Changing a nanobody against CcmA

The target is the cell shape determination protein CcmA from Bacteroidota: MAKQNTRTFGETPDQAINILGEGTLIKGDISASSDIRIDGQLVGNLEAKGRVVIGPKGKIDGKVKCNNVEIAGFIKGKVYVDELLNMKASAKIEGDIVAGKLAVEPGATFTGTCAMGAASAPAKEDAKEKTLYNEKN

The starting nanobody, numbered sequentially along its chain: EVKLVESGGGLVQPGGSLRLSCAASGSISSFYDVGWYRQTPGKQRDLVADIFVTGSTSYGDSVKGRFTISRDNTKNTVYLQMNSLKPEDTAVYYCYGYSRNFNDYWGQGTQVTVSS

Predicted structure:
């Protein structure tokens, strides 16, 4: 028997799940502190701290910033993903991508440019505060 | 933290050319996007041109074909070459950067005036 141990969307059941339903259009910006699913349309920017899921009918025209995203729908614009950008077979992206990792299922389409690893660029070494520790002789 | 400083603005006749420069005090490679916006009084800032970390460029519809954005990483400088200038291009031009830590950076602006 295969062990199924996958985290489902909205894995924290005591908290509200953010869903933009099919048939809803938002012109503006969305900022979410948790997971969000887009099945409608957004013309504007999406910023989420959690996982983002763009359903097959979901559409975004603008900027998407998140840690992880699964895309089955359409994005036109710029996508900034700290960790994983996962394009499902029905996904379509037109624009520019920067992501830590990119996964693309056969059937997905992408037109534009992509840079990987840039979202997790190494931290610069800290400038240490220089303090005189030695008392004068 | 990066500081952006514009130069090269001024008065120019219609049909003329001008080159704006934007010098960054830190590494320009710390940005996902660098570019230029412009603003006339009472209006929002409009995208003029930007260049993405991949080298991909974008232009506003009203300047496409007349303006060219470029960058020189060794000089930490972004350029905007403006050709075939029109009176409608008169505005304050702002250098803009969107950093890899997701912060917006704006220069102080430089005035461009296209008038005979």
């Amino acid at each position: 028997m295969a062990k199924q141990n996958t985290r489902t969307f909205g894995e924290t059941p005591d908290q509200a799940i953010n869903i933009l339903g099919e048939g809803t259009l938002i012109k503006g910006d969305i900022s979410a502190s948790s997971d969000i699913r887009i099945d409608g349309q957004l013309v504007g920017n999406l910023e989420a701290k959690g996982r983002v899921v763009i359903g097959p009918k979901g559409k975004i025209d603008g900027k998407v910033k998140c840690n992880n995203v699964e895309i089955a729908g359409f994005i036109k614009g710029k996508v900034y993903v700290d960790e994983l950008l996962n394009m499902k077979a029905s996904a379509k992206i037109e624009g520019d991508i920067v992501a830590g990792k990119l996964a693309v299922e056969p059937g997905a389409t992408f037109t534009g440019t992509c840079a990987m690893g840039a979202a997790s660029a190494p931290a610069k070494e800290d400038a240490k505060e220089k303090t005189l520790y030695n008392e004068k002789n | 933290e990066v500081k952006l400083v514009e130069s090269g603005g001024g008065l120019v006749q219609p049909g003329g050319s001008l080159r704006l420069s934007c010098a960054a005090s830190g590494s320009i490679s710390s940005f996902y996007d660098v570019g230029w916006y412009r603003q006339t009084p009472g209006k929002q800032r409009d995208l003029v041109a930007d260049i993405f970390v991949t080298g991909s460029t974008s232009y506003g519809d009203s300047v496409k074909g007349r303006f060219t954005i470029s960058r020189d990483n060794t000089k930490n400088t972004v350029y905007l070459q403006m050709n075939s200038l029109k009176p409608e291009d008169t505005a304050v031009y702002y250098c803009y950067g969107y950093s890899r830590n997701f912060n917006d950076y704006w220069g102080q602006g430089t005035q461009v005036t296209v008038s005979s």

Every structure and effect on binding here is a computed prediction, not a measurement.

Would phenylalanine in place of the binder's Tyr32, with tryptophan in place of Phe52, leave binding unaffected? No, predicted binding falls sharply. In the starting design, our parent sequence, Tyr32 in CDR1 rests on target Tyr80 and Val98, while Phe52 in CDR2 lies against target Lys78, Tyr80, Asp96, Ile97 and Val98. The variant has no reliable pose. Tryptophan may be too bulky, but the lost hydroxyl could also matter.

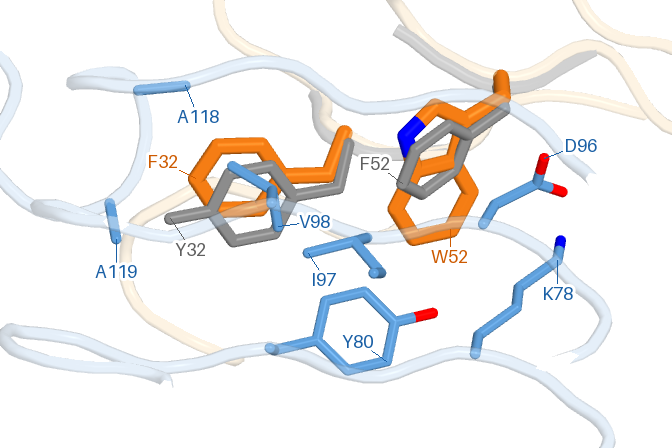
Phe32 and Trp52 overlaid on the parent pose near target Lys78, Tyr80 and Val98, with old side chains gray, new ones orange and target residues blue. Here and below, any dashes link polar atoms that lie close in one sampled model; some don't hold up in repeat predictions, and the text doesn't count them.

What should we expect from isoleucine in place of Tyr98 and valine in place of Phe102, both in CDR3? Binding is likely comparable, and the parent stays. Ile98 keeps the tyrosine's contact with target Tyr80 and adds Lys63. Val102 keeps target Lys65 but gives up Asp82, and as the pose shifts, binder Thr54 leaves target Ala115. Neither aromatic ring seems essential.

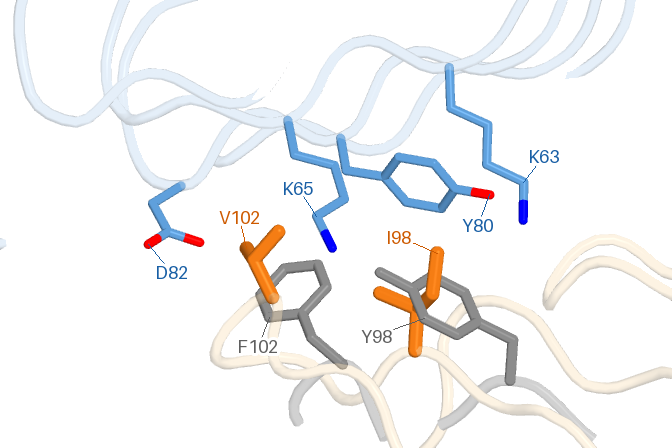
Ile98 and Val102 with target Lys63, Lys65, Tyr80 and Asp82.

Does the binder gain or lose affinity with lysine in place of Tyr32 and tryptophan in place of Phe52? It is predicted to lose heavily, with no convincing pose. Lysine brings a charge to where a ring lay on target Tyr80 and Val98. Trp52 is common to both steep losses so far, though it has not been tried alone.

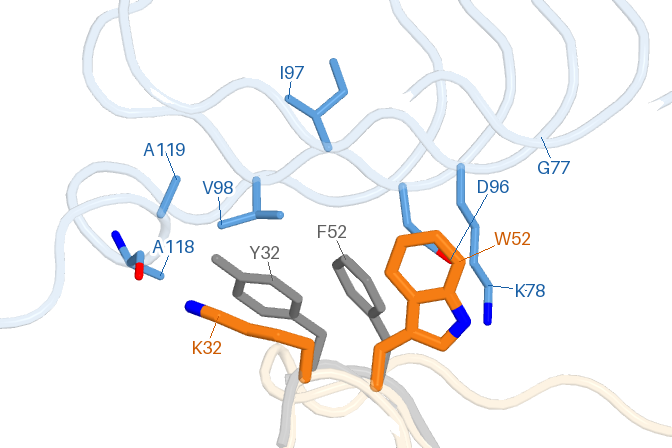
Lys32 and Trp52 overlaid on the parent pose near target Lys78, Ile97 and Val98.

Is binding enhanced by glycine in place of Ser30 and proline in place of Phe102? Yes, the prediction improves, and this becomes the parent sequence. Ser30 in CDR1 had no steady contact, and Gly30 only grazes target Pro122. Pro102 gives up the phenylalanine's packing on target Lys65 and Asp82 and just brushes Ala123. The pose moves, and binder Arg100 gains a salt bridge to target Asp82. Glycine loosens a backbone and proline restricts it, so the benefit may come from loop shape.

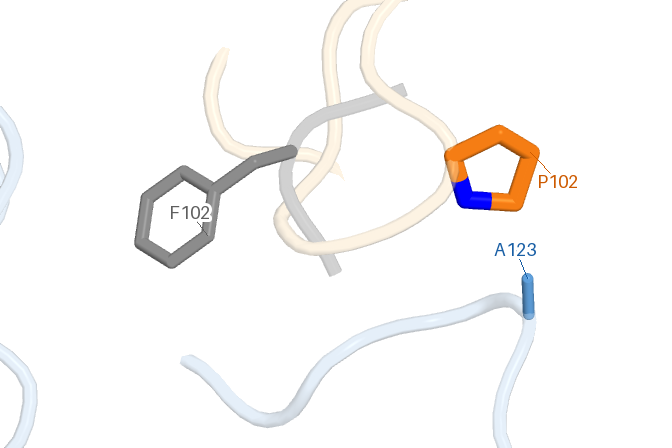
The change to Pro102 near target Ala123, with the old binder overlaid on the new pose.

Would you keep asparagine in place of Asp33 and tryptophan in place of Ser99? Drop them, as predicted binding suffers badly and no dependable pose emerges. Asp33 in CDR1 forms a salt bridge with target Lys78 and a hydrogen bond with Tyr80. Asparagine has a similar shape but lacks the charge. Meanwhile, tryptophan adds considerable bulk where the small CDR3 serine touched target Pro122, so either could be responsible.

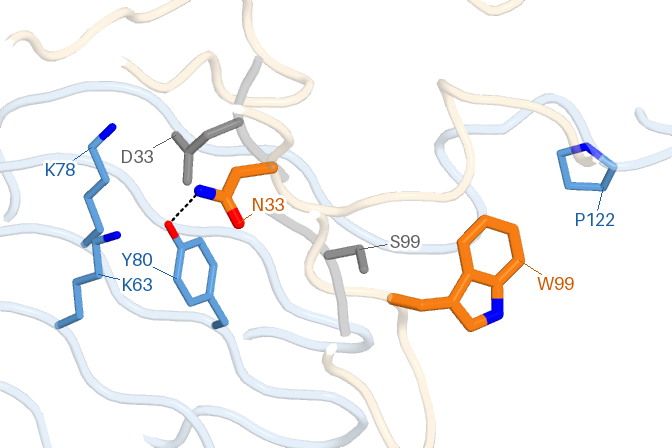
Asn33 and Trp99 with target Lys78, Tyr80 and Pro122.

Would tryptophan in place of both Asp33 and Phe52 leave binding as it is? No, a steep drop is predicted, and the binder cannot be placed with confidence. Both original residues meet target Lys78 and Tyr80. Large rings here remove a salt bridge and probably crowd the patch they share.

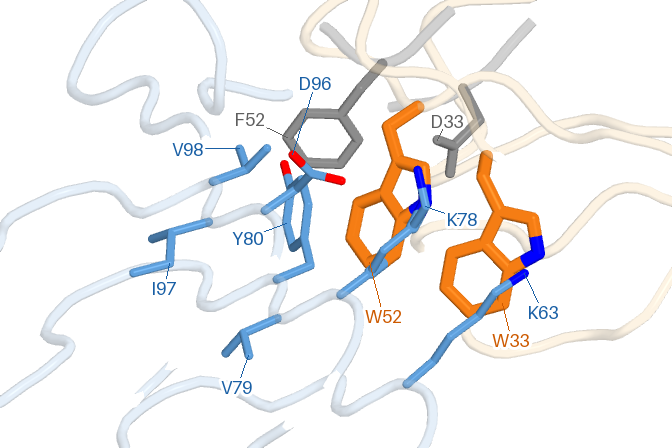
Trp33 and Trp52 with target Lys78, Tyr80, Asp96 and Val98.

What is the expected result of phenylalanine in place of Tyr32 and valine in place of Pro102? Binding is likely impaired, so the parent stands. Tyr32 touched target Tyr80, Val98 and Ala119, whereas Phe32 touches Val98 and Ala115. Val102 trades a faint touch on target Ala123 for packing on Asp82. In the shifted pose, binder Ser58 gains a hydrogen bond to target Lys78, but Asp33 and Phe52 lose their hold on that lysine. Binder Asp104 also approaches the like-charged target Glu47. Together these may explain the decline.

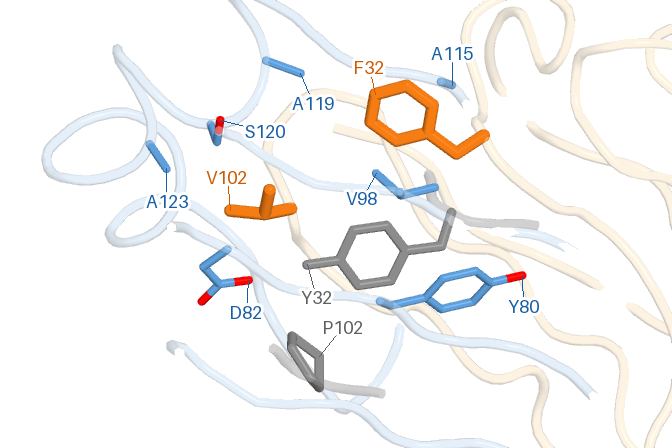
Phe32 and Val102 with target Tyr80, Asp82, Val98 and Ala115.

Is affinity gained or lost with leucine in place of Asp33 and glutamine in place of Val53? A large loss is predicted, and no pose is trustworthy. Leucine can make neither the salt bridge to target Lys78 nor the hydrogen bond to Tyr80. Glutamine puts a polar group where the CDR2 valine sat on target Val98. Both look like chemical mismatches.

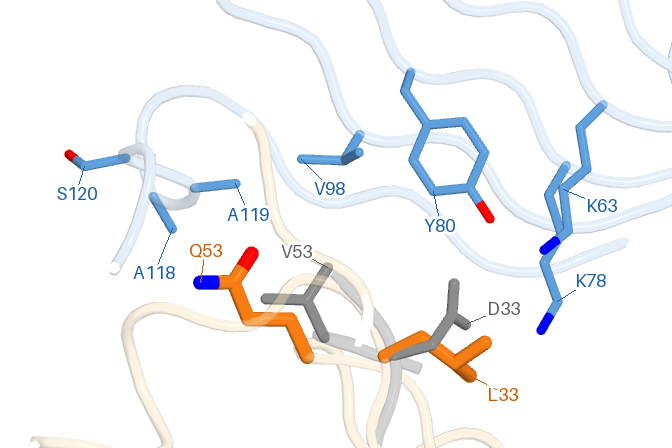
Leu33 and Gln53 overlaid on the parent pose near target Lys78, Tyr80 and Val98.

Do valine in place of Phe31 and leucine in place of Ser99 enhance binding? No, predicted binding is diminished. Phe31 in CDR1 and Ser99 both lay against target Pro122, and in the altered pose neither replacement makes a steady contact. Valine may be too short to stand in for a ring stacked on proline.

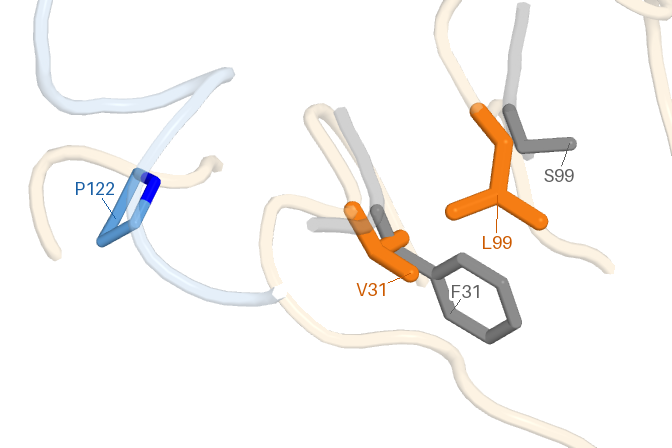
Val31 and Leu99 with target Pro122.

Should we keep phenylalanine in place of Tyr32 and asparagine in place of Arg100? No, binding is expected to suffer greatly, and the pose becomes uncertain. Arg100 in CDR3 packed on target Asp82 and paired with its charge, which a short, neutral asparagine cannot do. Position 32 also loses its hydroxyl beside target Tyr80 and Val98, so the cause remains ambiguous.

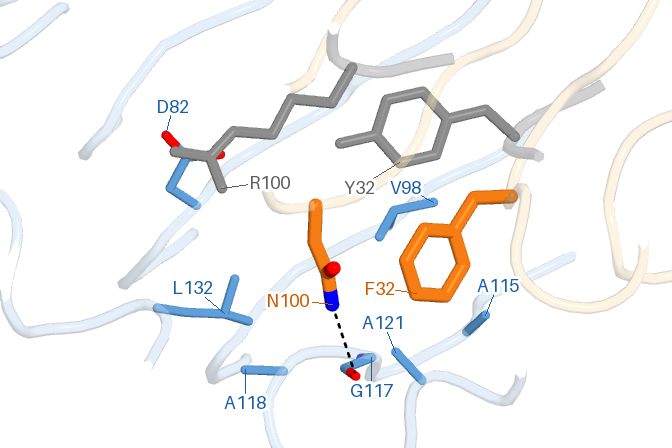
Phe32 and Asn100 with target Asp82, Val98 and Ala118.

Would binding be unaffected by phenylalanine in place of Tyr32 and glutamate in place of Arg100? No, it is predicted to drop. Glu100 leaves target Asp82, plausibly repelled, and lies on Ala118. Phe32 keeps target Val98 and meets Ala118 but loses Tyr80 and Ala119. The binder shifts so that its framework Gln44 reaches target Gly28, Val43 and Gly44, while Phe52 comes off target Lys78, Tyr80 and Ile97. The new contacts apparently do not repay that loss.

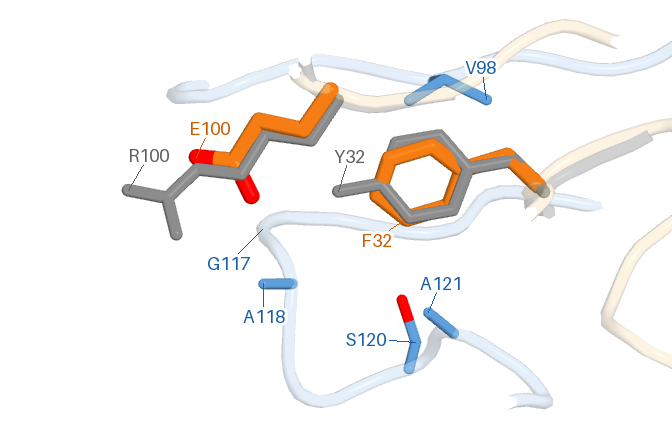
Phe32 and Glu100 near target Val98 and Ala118, with the old binder overlaid on the new pose.

How should histidine in place of Tyr32, with glutamate in place of Arg100, compare with the parent? Binding is likely to be severely impaired, with no credible pose. Only position 32 differs from the previous design, so alongside Glu100, histidine fares worse than phenylalanine. Its smaller, more polar ring may suit target Val98 less well.

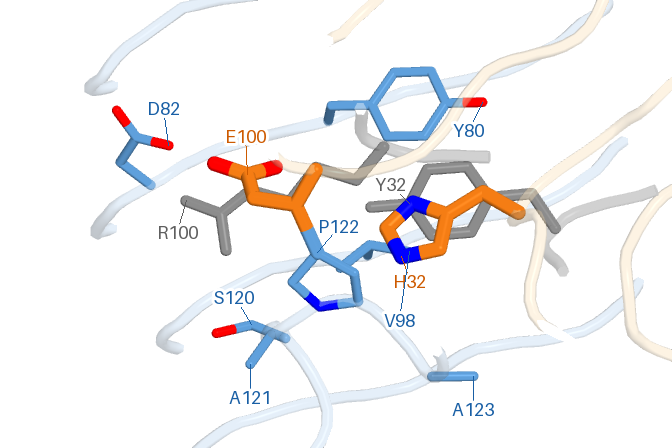
His32 and Glu100 with target Tyr80, Asp82 and Val98.

Would leucine in place of Val34 and phenylalanine in place of Tyr96 gain or lose affinity? A gain is predicted, making this the new parent sequence. Neither position, in CDR1 and at the base of CDR3 respectively, has a steady target contact before or after. The pose nevertheless shifts: binder Tyr32 hydrogen bonds to target Asp82, Ser58 does so to target Lys78, and Arg100 moves its salt bridge from target Asp82 to Glu83. The effect seems indirect, perhaps through repacking within the nanobody.

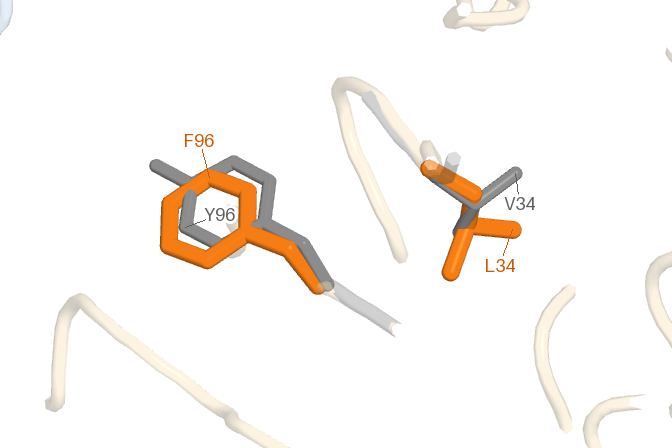
Leu34 and Phe96, with the old binder overlaid on the new pose and no target residue close enough to draw.

Is binding enhanced by aspartate in place of Ser29 and glutamine in place of Asp33? No, the prediction is much worse and offers no firm pose. Ser29 in CDR1 only skimmed target Ala121 and Pro122, while Asp33 engaged target Lys78 and Tyr80. Every design that removes this aspartate has fared very poorly, which suggests its charge matters, although a second change always came with it.

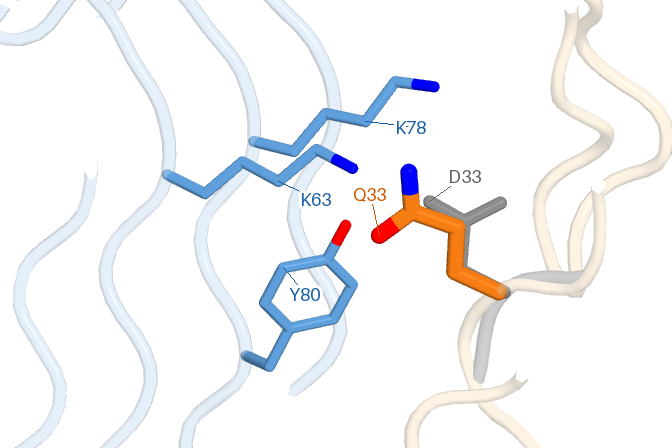
Gln33 overlaid on the parent pose near target Lys63, Lys78 and Tyr80.

Would you keep isoleucine in place of Tyr98 and tyrosine in place of Asn101? Yes, predicted binding improves, and both pass into the parent sequence. Ile98 packs on target Lys65 and Tyr80, as the tyrosine did. Asn101 had only light contact with target Lys65, Asn67 and Asp82, whereas Tyr101 lies against Lys49 and makes a backbone hydrogen bond to Asp82. That firmer seating of CDR3 may help, though neither change is tested alone.

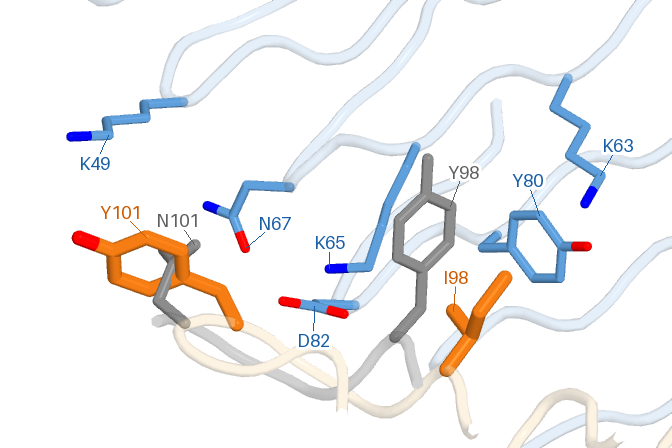
Ile98 and Tyr101 with target Lys49, Lys65, Tyr80 and Asp82.

Would arginine in place of both Ile98 and Asn103 leave binding unaffected? No, it is predicted to plunge, leaving no reliable pose. Ile98 sat on target Lys65 and Tyr80, and Asn103, also in CDR3, had no steady contact. More positive charge near target Lys63 and Lys65 probably causes repulsion.

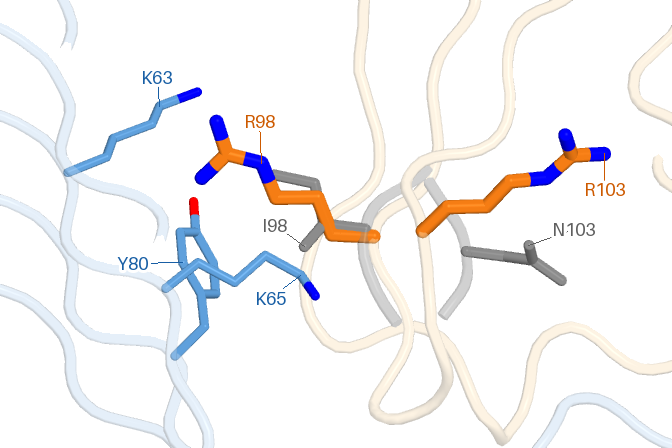
Arg98 and Arg103 overlaid on the parent pose near target Lys63, Lys65 and Tyr80.

What should we expect from threonine in place of Ser27 and leucine in place of Tyr101? Binding is likely comparable, so the parent is retained. Thr27 in CDR1 grazes target Pro122 and Ala123 just as serine did. Leu101 exchanges target Lys49 for Glu47, Lys65, Cys66 and Asn67, and binder Asn103 gains a backbone hydrogen bond to target Lys65. The backbone bond to target Asp82 survives and may matter more than the particular side chain.

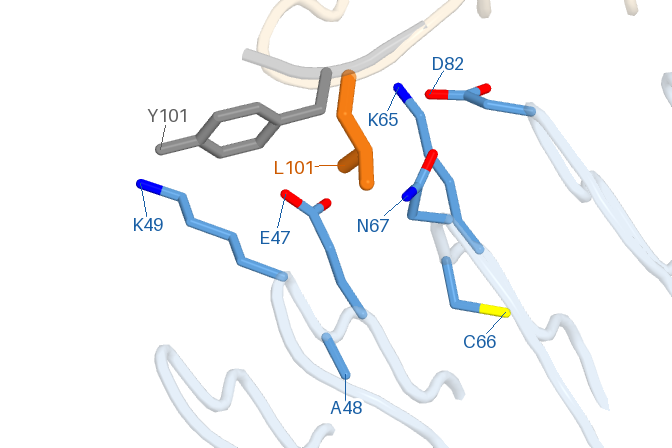
Leu101 with target Glu47, Lys49, Lys65, Asn67 and Asp82.

Is affinity gained or lost with leucine in place of Thr54 and asparagine in place of Ser99? A heavy loss is predicted, with no convincing pose. Thr54 in CDR2 hydrogen bonds to target Thr113 and fits against it, Cys114 and Ala115, but leucine is larger and has no hydroxyl. Ser99 makes a backbone hydrogen bond to target Lys65, which a bigger side chain might disturb.

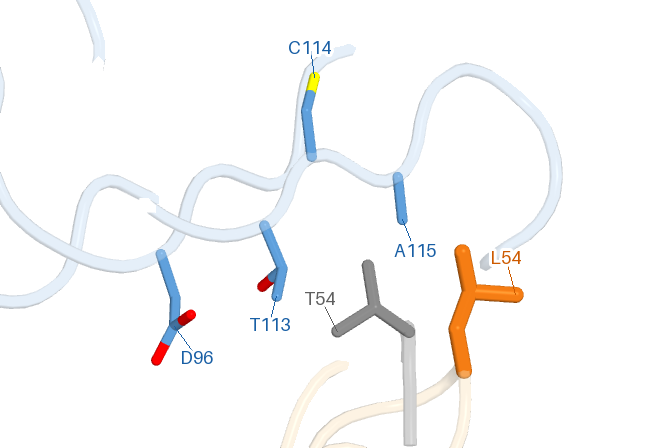
Leu54 with target Asp96, Thr113, Cys114 and Ala115.

The best design overall carries Gly30, Leu34, Phe96, Ile98, Tyr101 and Pro102. It is predicted to bind far better than the start, with a confidently modelled interface.

Its sequence is: EVKLVESGGGLVQPGGSLRLSCAASGSISGFYDLGWYRQTPGKQRDLVADIFVTGSTSYGDSVKGRFTISRDNTKNTVYLQMNSLKPEDTAVYYCFGISRYPNDYWGQGTQVTVSS

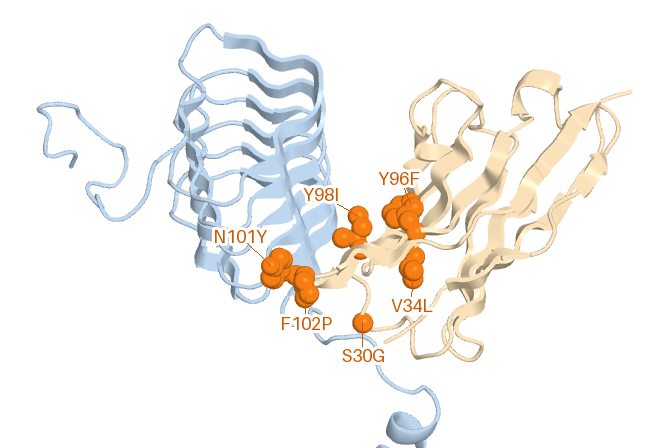
The final complex, with the target pale blue, the binder pale orange and side chains that differ from the start as orange spheres.

The predictions favor a binder centered on target Lys78, Tyr80 and Val98. Acidic side chains at binder positions 33 and 50 pair with the lysine, while Tyr32, Phe52 and Val53 cover the adjacent hydrophobic surface. Small hydroxyl-bearing residues complete CDR2, with Thr54, Ser56 and Ser58 bonding to target Thr113, Asp96 and Lys78 respectively. Binder Phe31 supplies a ring for target Pro122.

In CDR3, the predictions favor an uncharged packing residue at 98, a small serine at 99, arginine at 100 for target Asp82 and Glu83, and tyrosine or leucine at 101. Changes with little direct contact, like those at 30, 34, 96 and 102, are also worth exploring. Since changes came in pairs, the warnings are inferences: avoid replacing Tyr32, Asp33 or Arg100, enlarging positions 52, 54 or 99, or adding positive charge near target Lys63 and Lys65.